# Refining a nanobody against a thioredoxin domain protein

The target is a thioredoxin domain protein from Exiguobacterium.

Target sequence: MQPIHSSQQFDEATKDHGMVVFTTSWCPDCKRLDMYVDELVKDYPQFNWHVVDRDELPELSDAQEVRGIPSLLYYKDGVKQEHLHSANAKTEMQIRSFLDTIQA

Starting nanobody, numbered sequentially along the chain: QLQLVETGGGLVKPGGSLRLSCVVSGFTVSEYYMAWVRQAPGKELEWVSSIDQPTNFIYYEDSVKGRFTISTDNAKNTLYLQMSSLKPEDTAVYYCARLNYHDFEENYWGQGTQVTVSS

In silico complex, binder last:
């Protein structure tokens, strides 16, 4: 996944089928996601995968209504289309179910 | 009324040790994800260490691994951070926090305790 470090990079990442993962290093479910995220990227190549460290970009994360981590947000043409809240992003099965519903 | 009260900060020379304590009231420390978060002057918050007893999860930031130990005394409802081999870059205000990483509005913070590592 490509890291996002600024609002400009975020704007670029969200233009065309952007899948943006909001995480931190200290979150247990984020650490669990790290164990299989490379397989998600391989299995869902239709998305342009990016990652935001929520602690690095807290104002951007708040503006996107990220209330917990990890969260997966799908963007098309700069507009948030789908939002997987962290309460529903605890397992690989939950995340794959979300990704399977998205027409990219 | 949830309260988290940090103590044990102070001035210490490089290589020294401190133990921070966080006495918790209004909830049971063993039931929640508990953390030590620090802020150095002019810097962003840094998540130093955390413990989630229900899931047996412990986190340490890379710069403190092997030097800091997080622990609890459940009978005293208290969270600890044992800091050893202290360095000037460990200078910060250290906060005790109860974090809900699935709902940031459920985060609760103490007032902080100052740790200064200086010759």
């Amino acid at each position: 996944m490509q890291p996002i470090h600024s609002s400009q990079q975020f704007d670029e990442a969200t233009k065309d089928h952007g899948m943006v993962v909001f995480t931190t290093s200290w979150c247990p479910d984020c650490k669990r996601l790290d164990m299989y995220v490379d397989e998600l990227v391989k299995d869902y190549p239709q998305f342009n995968w990016h990652v935001v460290d929520r602690d690095e970009l807290p104002e951007l994360s708040d503006a996107q209504e990220v209330r917990g981590i990890p969260s997966l947000l799908y963007y098309k043409d700069g507009v948030k289309q789908e939002h997987l809240h962290s309460a529903n992003a605890k397992t690989e099965m939950q995340i794959r179910s979300f990704l399977d519903t998205i027409q990219a | 009324q949830l309260q988290l009260v940090e103590t044990g900060g102070g001035l210490v020379k490089p290589g020294g040790s401190l133990r921070l304590s966080c006495v918790v009231s209004g909830f049971t420390v063993s039931e929640y994800y508990m953390a030590w978060v620090r802020q150095a002057p002019g810097k962003e918050l840094e998540w130093v260490s955390s413990i989630d007893q229900p899931t047996n999860f412990i986190y340490y930031e890379d710069s403190v691994k092997g030097r800091f130990t997080i622990s609890t005394d459940n009978a005293k409802n208290t969270l600890y951070l044992q800091m050893s081999s202290l360095k000037p870059e460990d200078t910060a205000v250290y906060y005790c926090a109860r974090l809900n990483y699935h709902d940031f509005e459920e985060n609760y913070w103490g007032q902080g305790t100052q740790v200064t590592v200086s010759s």

All structures and binding outcomes here are computed predictions, with no experimental support.

## Trial 1

Does Y101→M/F104→H in the binder's CDR3 do anything to binding?

Result: Yes, it greatly weakens predicted binding. Y101 originally lies against target W26, C27, P28, D29 and I69, while F104 covers target R54, R67, G68 and I69. The variant cannot be placed reliably, suggesting that one or both rings anchor the loop.

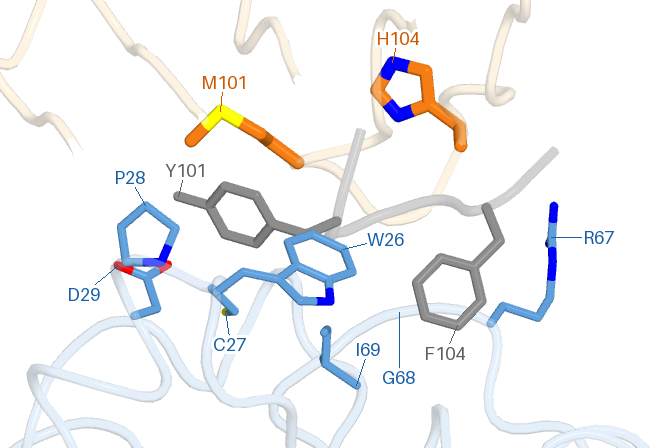
Y101→M/F104→H overlaid on the earlier pose, with old side chains gray, new ones orange and target residues, including W26 and I69, blue. Only one of the repeated predictions is pictured each time, with dashes for its possible hydrogen bonds; the text goes by what most predictions agree on, which may be fewer bonds.

## Trial 2

So if I introduce Y101→F/H102→D, does binding go down?

Result: Yes, predicted binding drops sharply. Both positions lose contact with target D29, and binder Y33 loses its hold on target W26. D102 gains a salt bridge to target K90, but an acid may be a poor replacement for a histidine that hydrogen-bonds to the acidic D29.

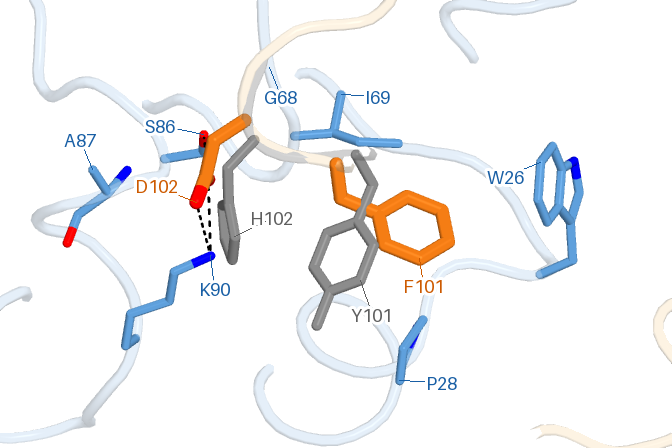
Y101→F/H102→D beside target W26, S86 and K90.

## Trial 3

If H102→Q/F104→Q were the only difference from the best design so far, would binding remain the same?

Result: No, it is predicted to fall steeply. H102 hydrogen-bonds to target D29 and S86. Glutamine can form hydrogen bonds too, but it cannot reproduce the broad nonpolar face of F104. No dependable pose emerges to show which change matters.

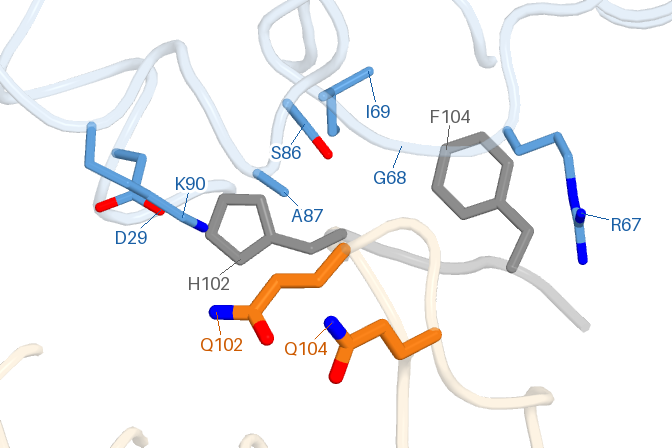
H102→Q/F104→Q near target D29, R67 and S86.

## Trial 4

Suppose H102→Y/F104→P were present. Would the nanobody become a poorer binder?

Result: Yes, a far poorer one in the prediction, with an uncertain placement. Proline lacks a backbone NH and restricts loop shape, so it may disrupt the backbone hydrogen bond between F104 and target R67. The bulkier tyrosine could also contribute.

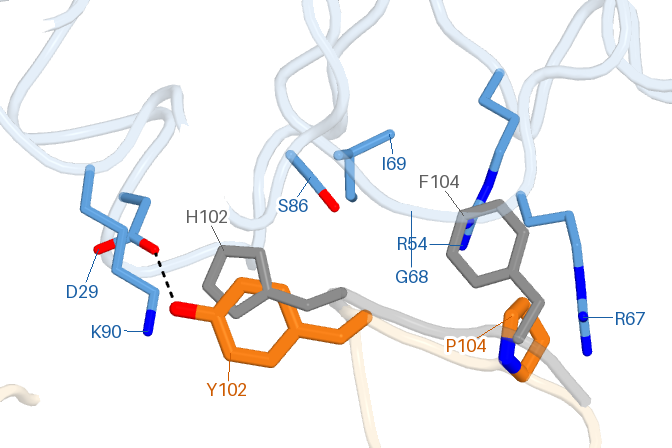
H102→Y/F104→P near target D29, R67 and I69.

## Trial 5

After Y101→R/F104→Y, how well does the nanobody bind?

Result: Predicted binding is much weaker than before. Arginine brings charge where Y101 meets nonpolar target P28 and I69, and position 104 gains a hydroxyl. Either might fit badly, but the modelled complex is too uncertain to tell.

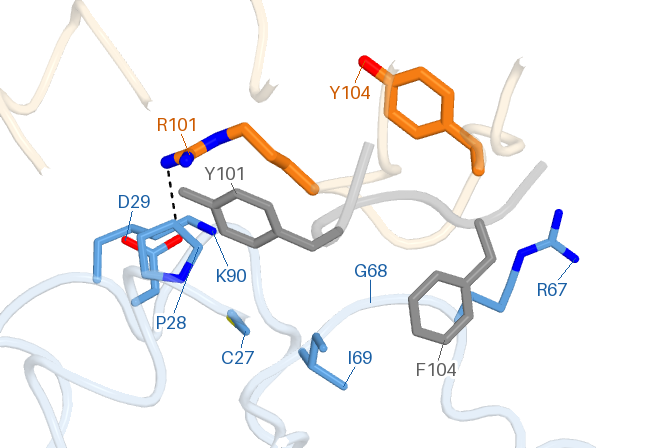
Y101→R/F104→Y near target P28, D29 and I69.

## Trial 6

May I ask whether Y33→R/Y101→Q is bad news for binding?

Result: Yes, it is predicted to be very bad news. Both tyrosines rest against target W26 and P28, and Y33, in CDR1, hydrogen-bonds to the W26 backbone. Flexible polar replacements probably cover this patch poorly, and no convincing pose remains.

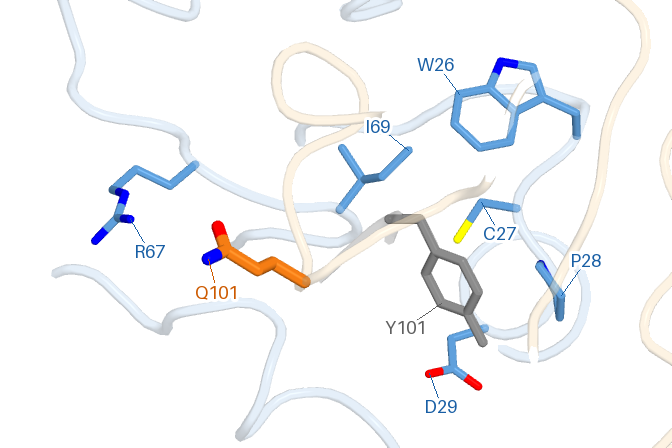
Y101→Q overlaid on the earlier pose, near target W26 and P28.

## Trial 7

Does H102→F/D103→T do anything to binding at all?

Result: Yes, it weakens computed binding severely. Phenylalanine cannot make histidine's side-chain hydrogen bonds to target D29 and S86, while D103 only grazes target R67 and G68. Losing those bonds is a plausible cause, though there is no reliable structure to check.

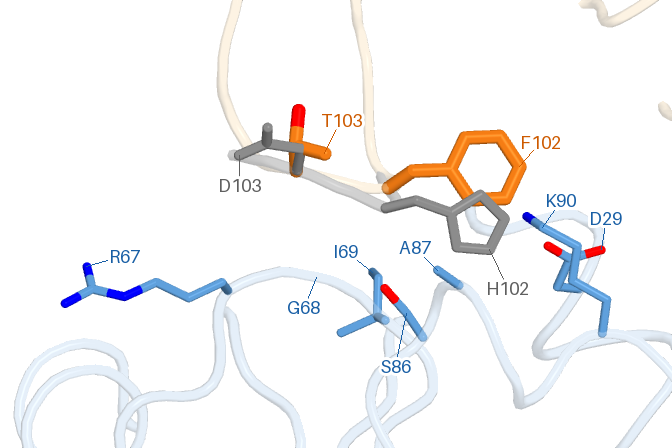
H102→F/D103→T near target D29, R67 and S86.

## Trial 8

If I introduce S50→M/Y101→M, does binding go down?

Result: Yes, predicted binding drops. In CDR2, M50 settles against target W26, which serine hardly reaches. However, M101 gives up target P28 and D29, and binder H102 loses its hydrogen bond to D29. New contacts elsewhere apparently do not compensate.

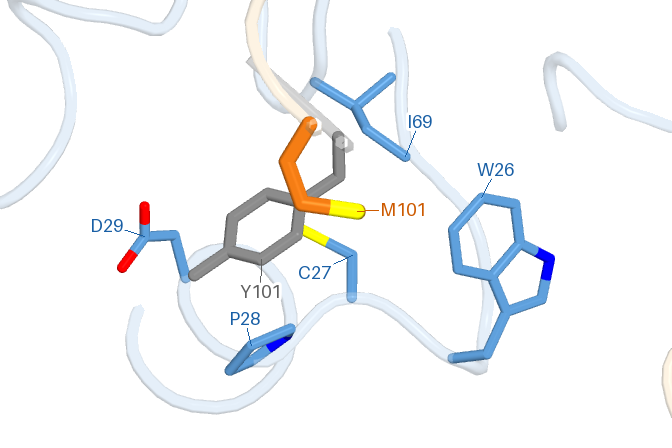
Y101→M beside target W26, P28 and D29.

## Trial 9

If F57→Y/H102→R were the only difference from the best design so far, would binding remain the same?

Result: No, it is predicted to increase. Y57, in CDR2, keeps contact with target P28 and K31 and adds a hydrogen bond to the target's W26 backbone. R102 forms a salt bridge with target D29, although it lies near the target's positive R32 and K90. Either change could explain the gain, and both are carried forward.

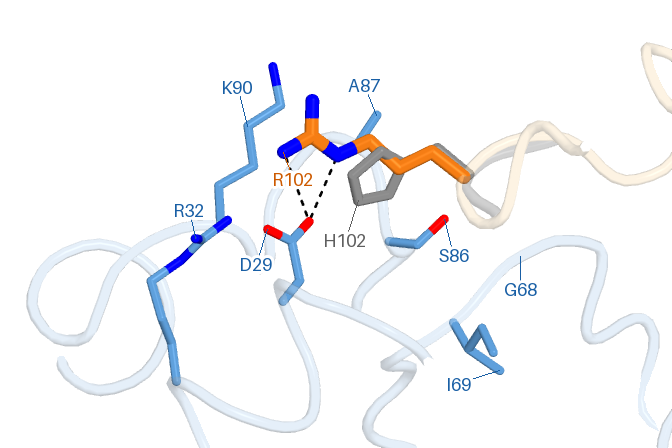
H102→R among target D29, R32, S86 and K90.

## Trial 10

Suppose Y57→L/Y101→R were present. Would this become a poorer binder?

Result: Yes, a much poorer one is expected. Leucine lacks the hydroxyl that Y57 offers the target's W26 backbone, and arginine replaces the ring lying across target W26 through D29. With no trustworthy pose, the cause stays unresolved.

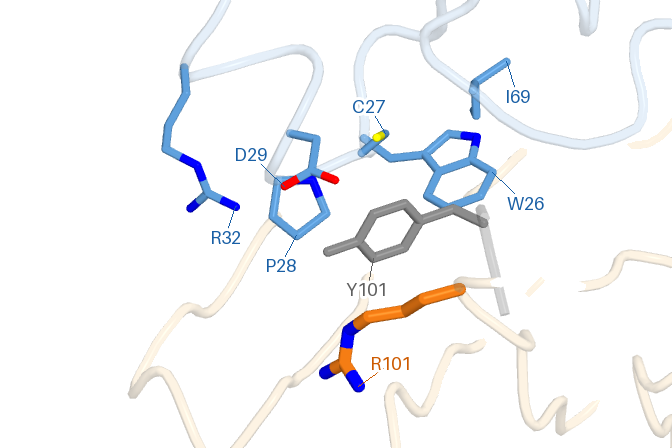
Y101→R overlaid on the earlier pose, near target W26, D29 and I69.

## Trial 11

After Y59→V/Y101→F, how well does the nanobody bind?

Result: Far less well, according to the prediction, which finds no settled placement. Valine cannot supply the side-chain hydrogen bond from Y59, in CDR2, to target S25, and it offers less surface to target W26. Removing the hydroxyl of Y101 may add to the loss.

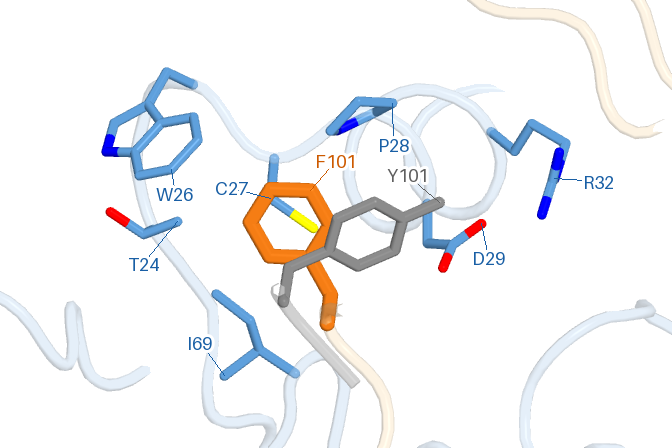
Y101→F near target W26, P28 and D29.

## Trial 12

Is Y101→W/D103→K bad news for binding?

Result: Yes, very bad news for modelled binding. Tryptophan may be too bulky for the space Y101 fills between target P28 and I69, while lysine puts positive charge near target R67. Both explanations are tentative because the pose is uncertain.

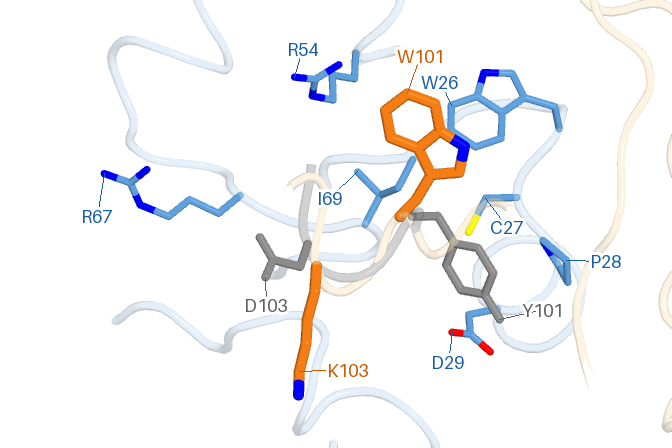
Y101→W/D103→K near target P28, R67 and I69.

## Trial 13

Does Y57→D/Y59→P do anything to binding?

Result: Yes, it greatly weakens predicted binding. The tyrosines' hydrogen bonds to target W26 and S25 disappear. D57 merely brushes target K31, and P59 scarcely reaches target W26 and K31. This suggests that CDR2 supplies real support alongside CDR3.

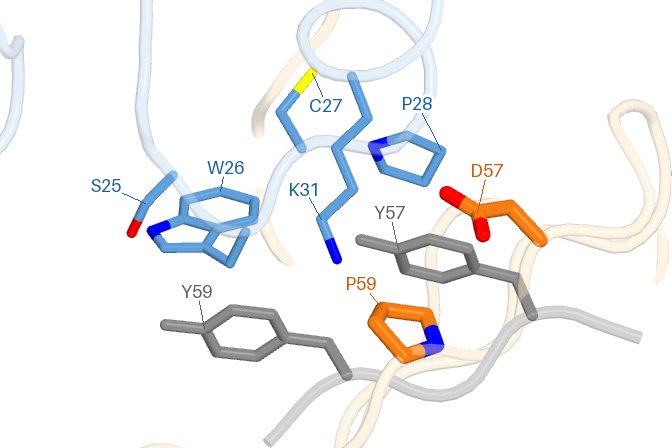
Y57→D/Y59→P beside target S25, W26 and K31.

## Trial 14

So if I introduce Y101→I/R102→H, does binding go down?

Result: Yes, computed binding drops a long way. I101 keeps the backbone hydrogen bond to target I69 but no longer fits snugly against it or target C27. H102 trades the salt bridge with target D29 for a hydrogen bond, and binder E105 loses a salt bridge to target R67. Looser packing and lost charge pairs may both contribute.

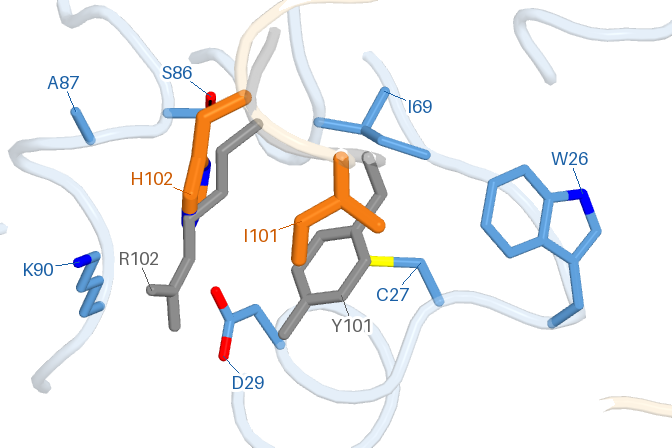
Y101→I/R102→H beside target C27, D29 and I69.

## Trial 15

If T55→I/L99→I were the only difference from the best design so far, would binding remain the same?

Result: No, it is expected to increase. In CDR2, T55 has no consistent target contact, whereas I55 reaches target P28. In CDR3, I99 touches target W26 just as leucine does. Extra nonpolar coverage of P28 is a plausible benefit, but the effects are not separated. Both changes are kept.

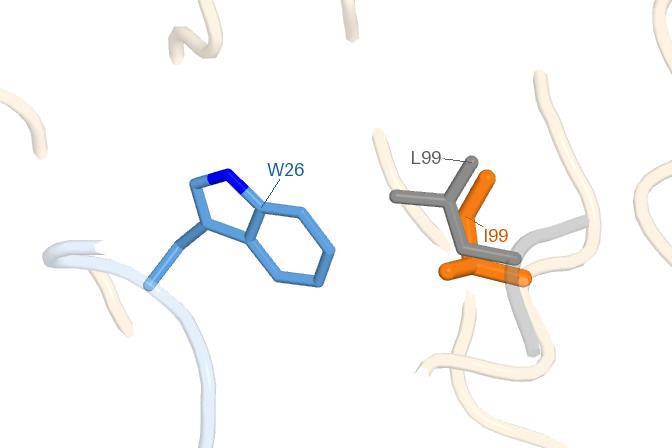
L99→I beside target W26.

## Trial 16

Suppose Y33→L/Y101→F were present. Would this become a poorer binder?

Result: Yes, it is predicted to be far poorer. Leucine cannot replace the hydrogen bond from Y33 to the target's W26 backbone, and phenylalanine removes a hydroxyl from the residue contacting target D29. The variant lacks a credible pose, hinting that nonpolar surface alone is insufficient here.

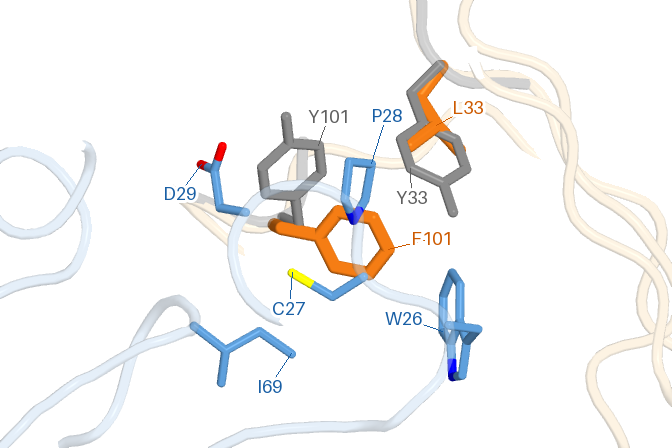
Y33→L/Y101→F near target W26, P28 and D29.

## Trial 17

After Y57→W/D103→Y, how well does the nanobody bind?

Result: Better than before, in the prediction. W57 preserves the hydrogen bond to the target's W26 backbone and lies against target C27, P28 and K31. Y103 turns a marginal position into one that contacts target H85 and A87. Either larger ring may improve the fit, and both changes are kept.

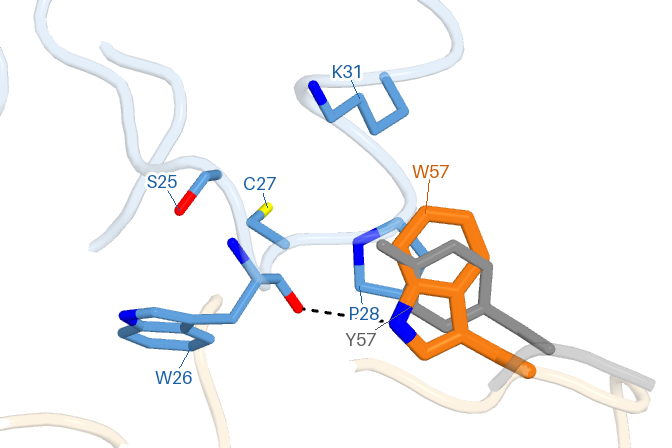
Y57→W beside target W26, C27, P28 and K31.

## What this target wants from a binder

The best design overall carries T55→I/F57→W/L99→I/H102→R/D103→Y. Its interface is confidently modelled, and it is predicted to bind far better than the start.

Final sequence: QLQLVETGGGLVKPGGSLRLSCVVSGFTVSEYYMAWVRQAPGKELEWVSSIDQPINWIYYEDSVKGRFTISTDNAKNTLYLQMSSLKPEDTAVYYCARINYRYFEENYWGQGTQVTVSS

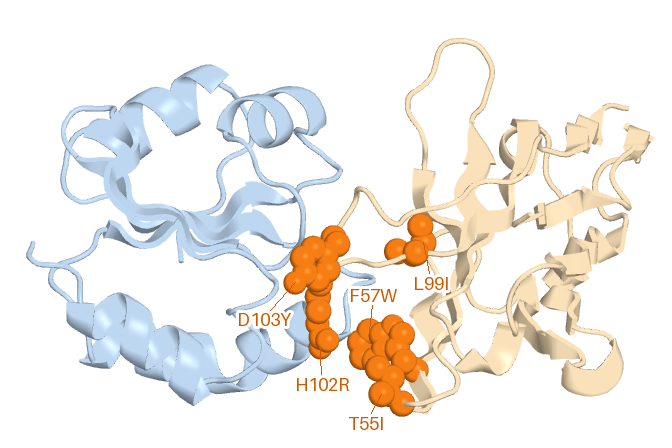
The final complex, with the target pale blue, the binder pale orange and side chains that differ from the start as orange spheres.

The predictions favor surrounding target W26 and P28 with aromatic and nonpolar side chains: binder Y33, W47, I55, W57, Y59, I99 and Y101. At 33, 57 and 59, the favored rings also hydrogen-bond to target S25 or the W26 backbone.

In CDR3, they favor retaining Y101 and F104, which combine broad ring contacts with backbone hydrogen bonds to target I69 and R67, respectively. Between them, the preferred design has arginine at 102 pairing with target D29 and tyrosine at 103 reaching target H85 and A87.

The predictions argue against replacing Y101 or F104, even with other aromatics, stripping the rings from 33, 57 or 59, or putting aspartate, glutamine, phenylalanine or tyrosine at 102. Because every trial pairs two changes, these preferences for individual positions remain inferences.